# Substitutions in a minibinder against a bacterial hexapeptide domain protein

The target was a bacterial transferase hexapeptide domain protein.

Target sequence: MGSIIKYKGKVPQVGKRVFIAEGACLVGDVSIGDDSSVFYNAVLRADLAEIKIGKRTNIQDNVSVHVSTGVGVNIGDEVTVGHGAVLHGCTIEDNVLVGMGAIIMDGALIMKNCIVGAGALVTAGKNFPENSLIVGSPAHIARTLTADEIKNVKIGVEHYLDAKDELLKDV

Starting binder sequence: GPRREVEETLAVVRDAAEAYLGPRRAREALAEIDRLEREVDVDSEASRERAYSGLTKIYIRAEMGM

Modelled complex:
């Protein structure tokens, strides 16, 4: 299991059936809901504000999640955060796919059912409405996602639920 | 408009396939993307939705290494 580190009297709170990989590091005021996963070498550092992560959410390898004073991170349910993404002081609602290497900055809001394209740069304070395909650096709305595409986002969620359950068998 | 939206979606999915898949899998994905581009009727919402379903599956699988 990865490192769970107390900071200024606050200890990360981890729900039921959560997988925390070796090399992962959780610091301070972190909460993670049931059936979520934090993969190898991801860092969740809540030293200046809180980090809240919902249920059935996967934080993939080498993801960095950090905060600013008074600007926390809130990640909803059934969110997929791709390898090497950087989430800093942002809010991500339910059923969002954050592509590999995307950067999402302070005060940004990604509403439910969005896809943030790999390598996208979501600059500070940007708000994206629900059901959006968000791409580019700096990021913009390419188009609205279809109902079928929104269902397809769950493919990654289901894959990671299966993977974390398998990994939990050997914990 | 619809034409620009289709073009941008194709570009996003091509970029993902080229960036994240090995050479053989990238060639297979790009061939399917090319097929979807040839078949889409940009003026038909139903046709665009079928194309997007196929493109999004390719995209997600490329992102997940599947």
């Amino acid at each position: 299991m990865g490192s769970i580190i107390k900071y200024k009297g606050k200890v990360p709170q981890v729900g039921k059936r959560v997988f925390i990989a070796e090399g992962a590091c959780l610091v301070g005021d972190v909460s993670i809901g049931d059936d979520s996963s934090v993969f190898y070498n991801a860092v969740l550092r809540a030293d200046l504000a809180e980090i809240k992560i919902g249920k059935r959410t996967n934080i993939q390898d080498n993801v960095s999640v950090h905060v600013s004073t008074g600007v926390g991170v809130n990640i909803g349910d059934e969110v997929t955060v791709g390898h090497g993404a950087v989430l800093h002081g942002c809010t991500i609602e339910d059923n969002v796919l954050v592509g590999m290497g995307a950067i999402i900055m302070d005060g940004a809001l990604i509403m439910k059912n969005c896809i943030v394209g790999a390598g996208a740069l979501v600059t500070a304070g940007k708000n994206f409405p629900e059901n959006s395909l968000i791409v580019g650096s700096p990021a913009h709305i390419a188009r609205t996602l279809t109902a079928d595409e929104i269902k397809n986002v769950k493919i990654g969620v289901e894959h990671y639920l299966d993977a974390k359950d398998e990994l939990l068998k050997d914990v | 408009g619809p034409r620009r939206e289709v073009e941008e979606t194709l570009a996003v999915v091509r970029d993902a396939a080229e960036a994240y898949l090995g050479p053989r899998r990238a060639r297979e994905a790009l061939a399917e993307i090319d097929r979807l581009e040839r078949e889409v009727d940009v003026d038909s919402e139903a046709s665009r939705e079928r194309a997007y379903s196929g493109l999004t599956k390719i995209y997600i699988r490329a992102e997940m290494g599947m």

All structures, and all judgments of whether a substitution strengthened, weakened or preserved binding, were computed rather than measured.

## Round 1: I60M/M64F

In the binder's third helix, I60 lay against target N152, and M64 against target T80, G156 and Y160. I60M/M64F probably impaired binding, according to the prediction. No reliable pose emerged, although a rigid phenyl ring may have fitted poorly where flexible methionine had sat. The starting design remained the running best.

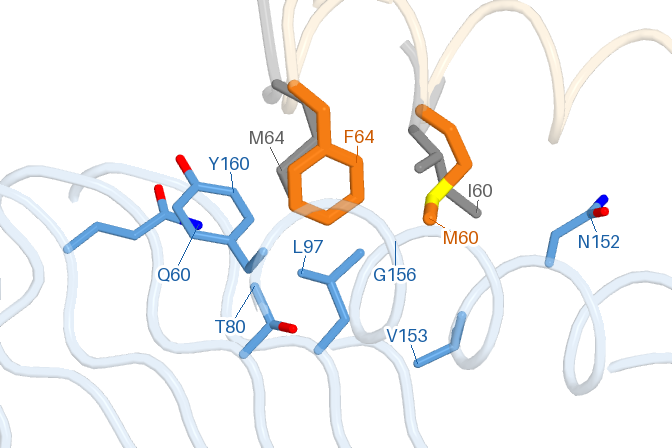
I60M/M64F near target N152, G156 and Y160, with old side chains gray, new ones orange and target residues blue. In every panel, a dashed line is a polar contact in that particular model; some don't hold up in repeat predictions, and the text doesn't count them.

## Round 2: T9E/M64N

T9, in the binder's first helix, hydrogen-bonded to target R143, while M64 touched target T80, G156 and Y160. The calculations suggested that T9E/M64N rendered the binder far less potent than the running best, and it was discarded. Its placement was uncertain. Losing the threonine hydroxyl or methionine's nonpolar packing could each have contributed.

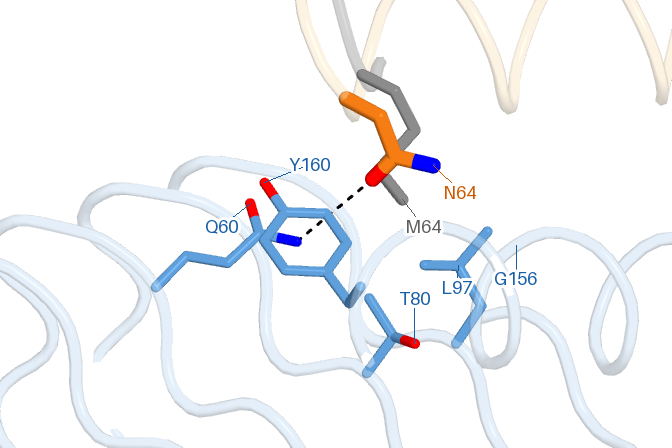
M64N near target T80, G156 and Y160.

## Round 3: E8L

Binder E8, in the first helix, hydrogen-bonded to target H140 and rested on A142. E8L yielded a looser predicted binder and was dropped. The complex could not be modelled with confidence, but leucine cannot form a side-chain hydrogen bond, suggesting that the polar link to H140 mattered.

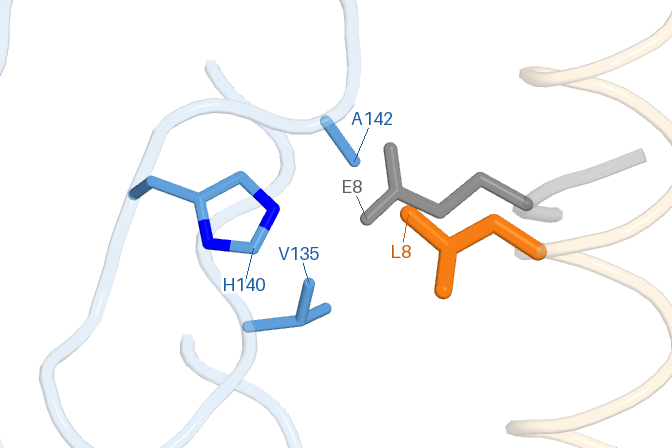
E8L near target V135, H140 and A142.

## Round 4: Y52R/S53R

In the binder's third helix, Y52 lay against target R143 and E149, and S53 grazed D148, E149 and N152. Y52R/S53R probably impaired binding severely in the model and was rejected. No dependable pose was found. Despite the nearby acidic residues, the long arginines may have crowded the site or been repelled by target R143.

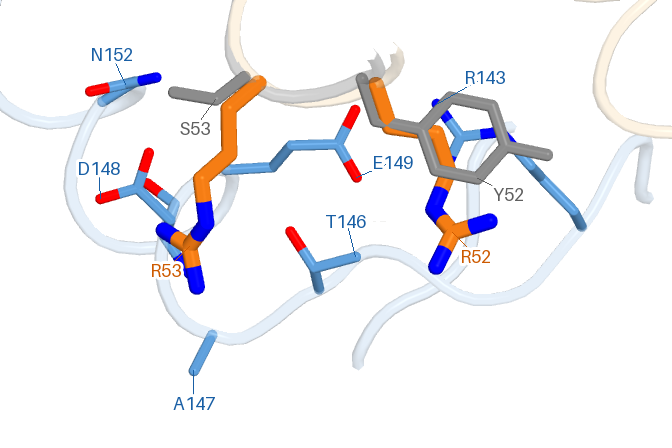
Y52R/S53R, superimposed on the earlier design's pose, near target R143, D148, E149 and N152.

## Round 5: Y59L/M66Y

Binder Y59, in the third helix, touched target L97 and hydrogen-bonded to the A118 backbone, while terminal M66 met target H159. Y59L/M66Y was predicted to leave the binder about as potent as the running best, which was retained. L59 only brushed target I115 and L133, and Y66 still met H159. New packing by binder E63 on target G117 and A118, and by binder M64 on L97, may have offset the lost contacts.

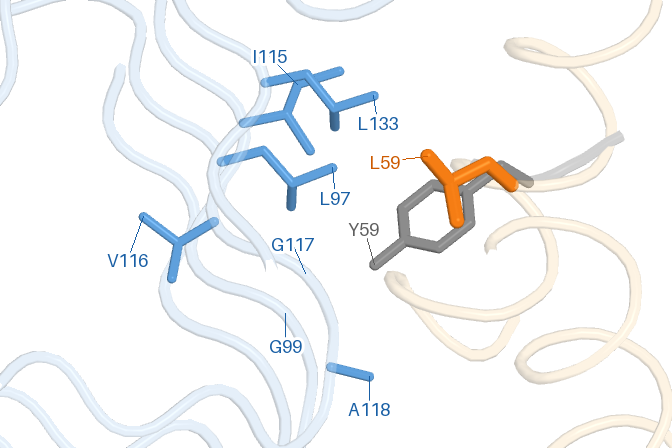
Y59L near target L97, I115, A118 and L133.

## Round 6: E63H

Binder E63, late in the third helix, contacted target G99 and M100 and hydrogen-bonded to the M100 backbone. E63H yielded a tighter predicted binder and became the running best.

H63 kept these interactions, reached target L97 and bonded through its own backbone to Y160. Binder Y59 gained packing on target I115 and a hydrogen bond to the V116 backbone, although binder M64 left G156. A largely neutral ring that could still hydrogen-bond plausibly suited this nonpolar patch better than a carboxylate.

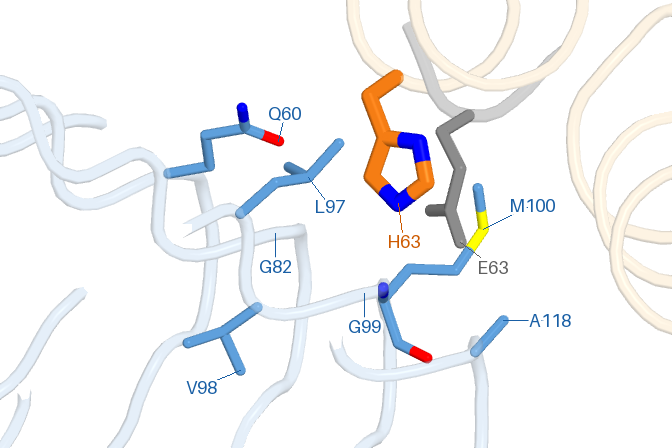
E63H near target L97, G99 and M100.

## Round 7: A16K/I60Q

Binder A16, in the first helix, lay at the edge of target M100, and binder I60 rested on N152. Computationally, A16K/I60Q probably weakened binding greatly, and it was set aside. The pose was unresolved, but both substitutions put longer, polar side chains at nonpolar positions, where burial could have been costly.

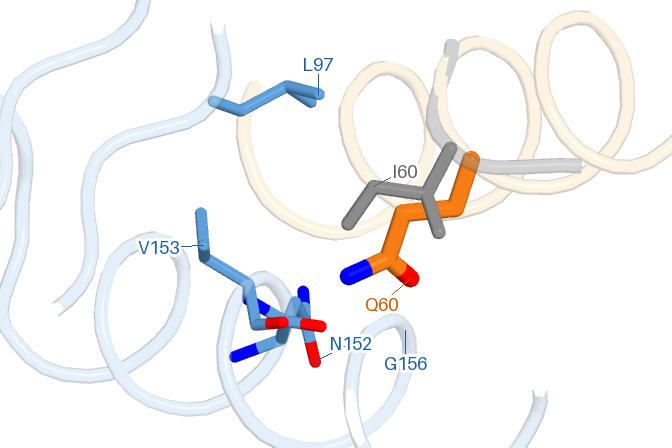
I60Q, overlaid on the earlier design's pose, near target L97, N152 and V153.

## Round 8: Y52F/A62E

Binder Y52 contacted target R143 and E149, while A62, in the same helix, scarcely reached M100. Y52F/A62E was predicted to render the binder far less potent than the running best and was not kept. Without a trustworthy pose, removal of the hydroxyl could not be separated from addition of a charge near target M100.

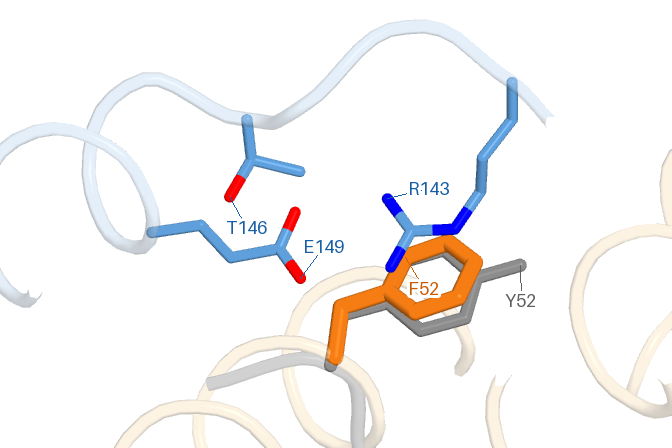
Y52F, placed on the earlier design's pose, near target R143, T146 and E149.

## Round 9: Y52F/I60V

Binder Y52 again started against target R143 and E149, and binder I60 against N152. Y52F/I60V yielded a binder expected to hold the target more tightly, and both substitutions were carried forward.

F52 and V60 kept the same partners. Binder V12 gained contact with target G117, and the backbone of binder H63 bonded to target Q60. Binder S53 exchanged its hydrogen bond to target D148 for one from its backbone to N152. The smaller side chains may have let the helix settle, although neither was tested alone. The tolerance of F52 here pointed to A62E as the likelier liability in round 8.

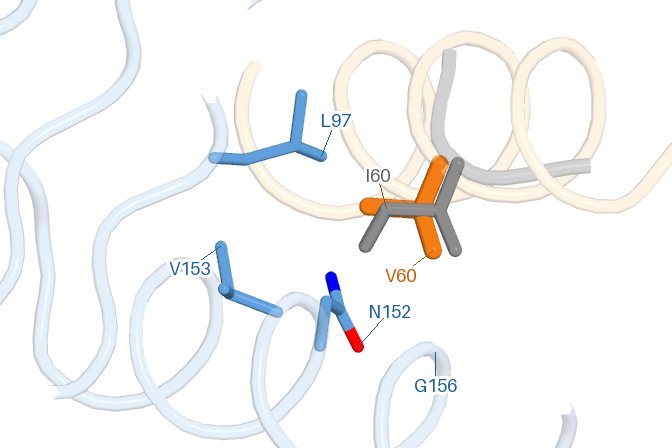
I60V near target L97, N152 and V153.

## Round 10: G22P/H63M

G22, in a binder loop, had no stable target contact. Binder H63 touched target L97, G99 and M100 and hydrogen-bonded to Q60, M100 and Y160. G22P/H63M probably reduced modelled affinity and was abandoned. M63 rested on target M100 and A118 without those hydrogen bonds, and binder Y59 lost its bond to V116. Packing alone seemed insufficient at position 63, although P22, still clear of the target, could have strained the loop.

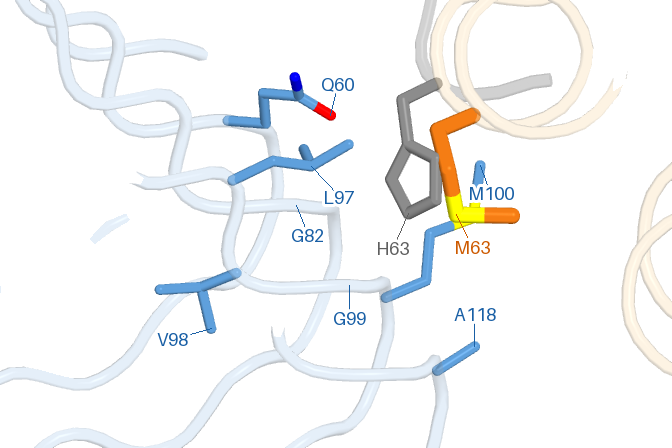
H63M near target L97, G99, M100 and A118.

## Round 11: V12E/T56S

Binder V12, in the first helix, sat on target G117 and V135, and T56, in the third, on E149. V12E/T56S rendered the binder less potent than the running best in the prediction and was discarded. Both positions kept their packing, while E12 added a hydrogen bond to the target A118 backbone and S56 one to N152. These may not have repaid the cost of placing a charge beside V135, or the lost contacts of binder E8 with A142 and binder Y59 with V116.

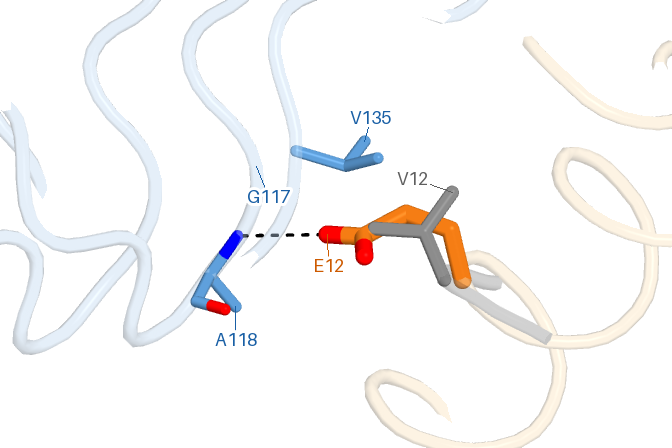
V12E near target G117, A118 and V135.

## Round 12: K57V

Binder K57, in the third helix, leaned on target N152. K57V yielded a much looser predicted binder and was rejected. V57 hardly reached N152, and the backbone of binder S53 lost its bond to that residue. Valine's short reach and modest helix propensity may both have loosened this segment.

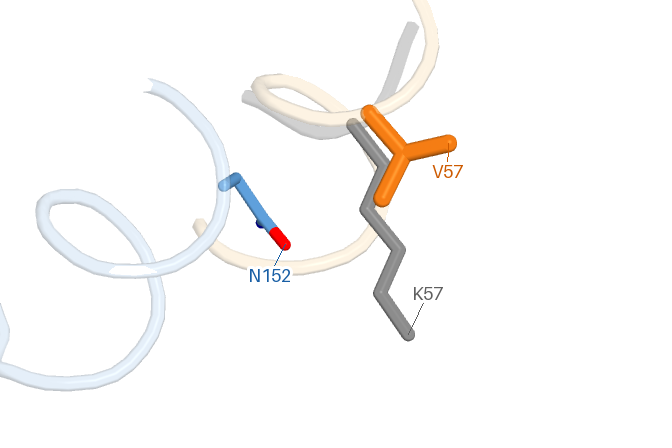
K57V beside target N152.

## Round 13: E5D/K57G

Binder E5, in the first helix, lay against target R143, and binder K57 against N152. E5D/K57G probably impaired binding, as modelled, and was not adopted. D5 still met R143, but G57 made only marginal contact with N152, and binder T56 gained packing on target I115. Shortening position 57 may again have been costly, although the aspartate could also have contributed.

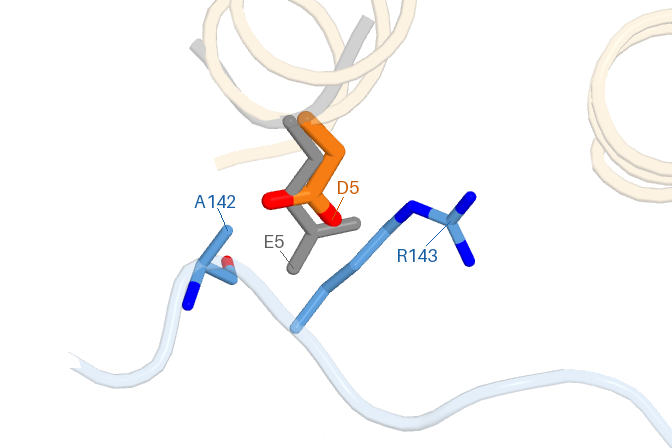
E5D near target A142 and R143.

## Round 14: E5D/E49T

Binder E5 contacted target R143, and E49, early in the third helix, contacted T146. E5D/E49T was computed to render the binder far less potent than the running best and was dropped. D5 kept its partner, whereas T49 nearly lost T146. Glutamate's length may have mattered at either position, since neither substitution was isolated.

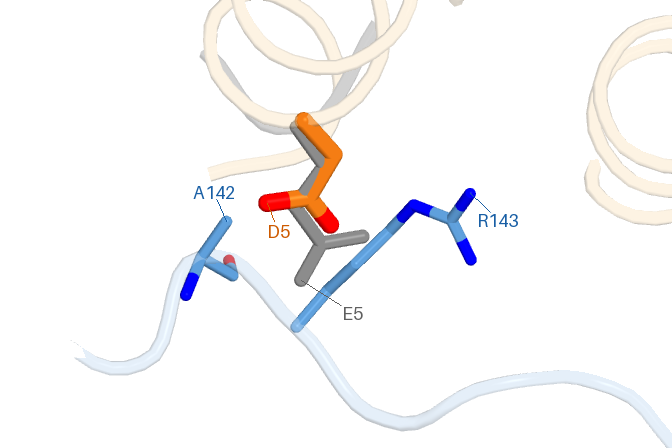
E5D beside target R143 and A142.

## Round 15: A16V/A26R

Binder A16 lightly touched target A118, while A26, in the second helix, had no persistent target contact. A16V/A26R yielded a tighter predicted binder and became the running best. V16 grazed target M100 and A118, and R26 stayed off the interface. Binder S53 regained its hydrogen bond to target D148, while binder K57 drew back from N152. These small shifts did not clearly explain the gain.

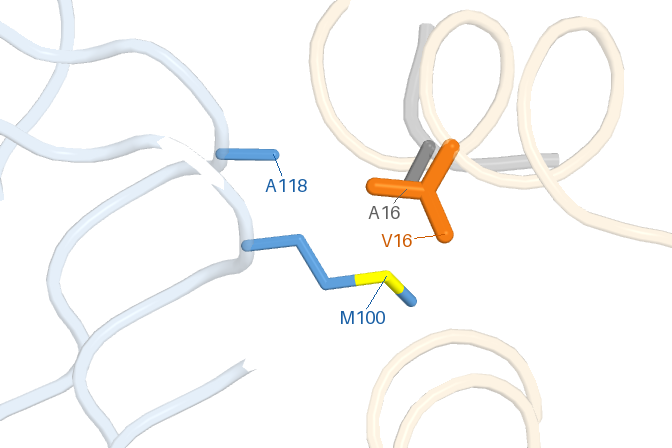
A16V near target M100 and A118.

## Round 16: V12L/K57G

Binder V12 rested on target G117, and K57 now only skimmed N152. V12L/K57G probably made no appreciable difference to computed binding, and the running best stood. L12 kept the G117 contact and G57 stayed marginal, although binder S53 lost its bond to D148. Lysine may have become dispensable once it no longer leaned on N152, or leucine may have compensated.

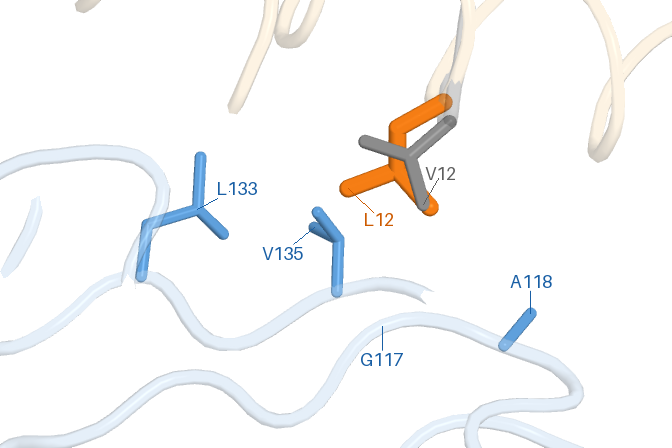
V12L near target G117, L133 and V135.

## Round 17: E5K

Binder E5 lay against target R143. E5K was predicted to render the binder less potent than the running best and was not retained. K5 still touched R143, so replacing charge attraction with repulsion was the likely cause.

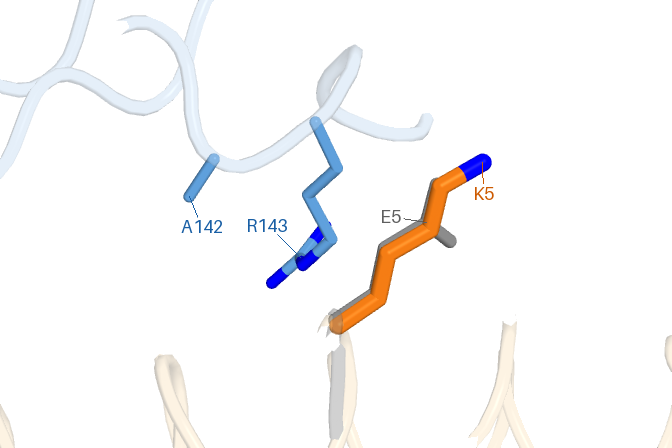
E5K near target A142 and R143.

## Final design

The best design came from round 15 and carried A16V/A26R/Y52F/I60V/E63H. It was predicted to bind far better than the starting design, with a confidently modelled interface.

Final binder sequence: GPRREVEETLAVVRDVAEAYLGPRRRREALAEIDRLEREVDVDSEASRERAFSGLTKIYVRAHMGM

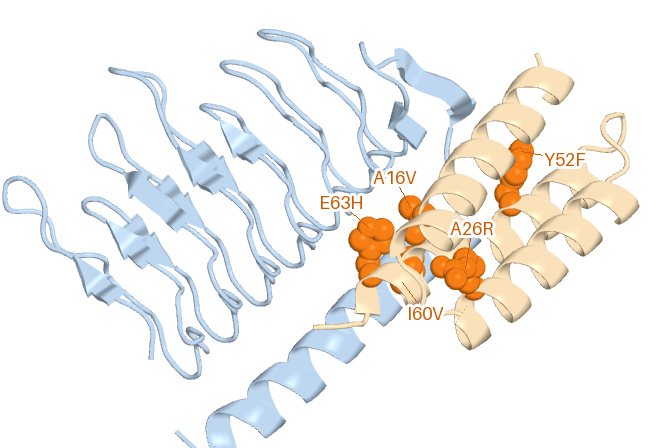
The final complex, with the target pale blue, the binder pale orange and side chains differing from the start as orange spheres.

## What the predictions favored

The binder's first and third helices carried the interface. Single substitutions gave the clearest guidance, favoring histidine at binder position 63 against target L97, G99 and M100, glutamate at 8 for H140, and glutamate over lysine at 5 beside R143. Lysine at 57 was preferred to valine while it contacted N152.

Paired substitutions suggested, less firmly, nonpolar residues at binder positions 12 and 16, an aromatic ring at 52 against target R143 and E149, and a compact valine at 60 against N152. They also supported keeping binder T9 for target R143, E49 for T146, T56 for E149 and M64 near G156 and H159. Binder Y59 bonded to the target backbone at V116 and A118, although leucine was tolerated there alongside M66Y in the starting design.

The predictions disfavored variants with charges at binder positions 12, 16 or 62, arginines at 52 and 53, longer side chains at 60, or phenylalanine or asparagine at 64.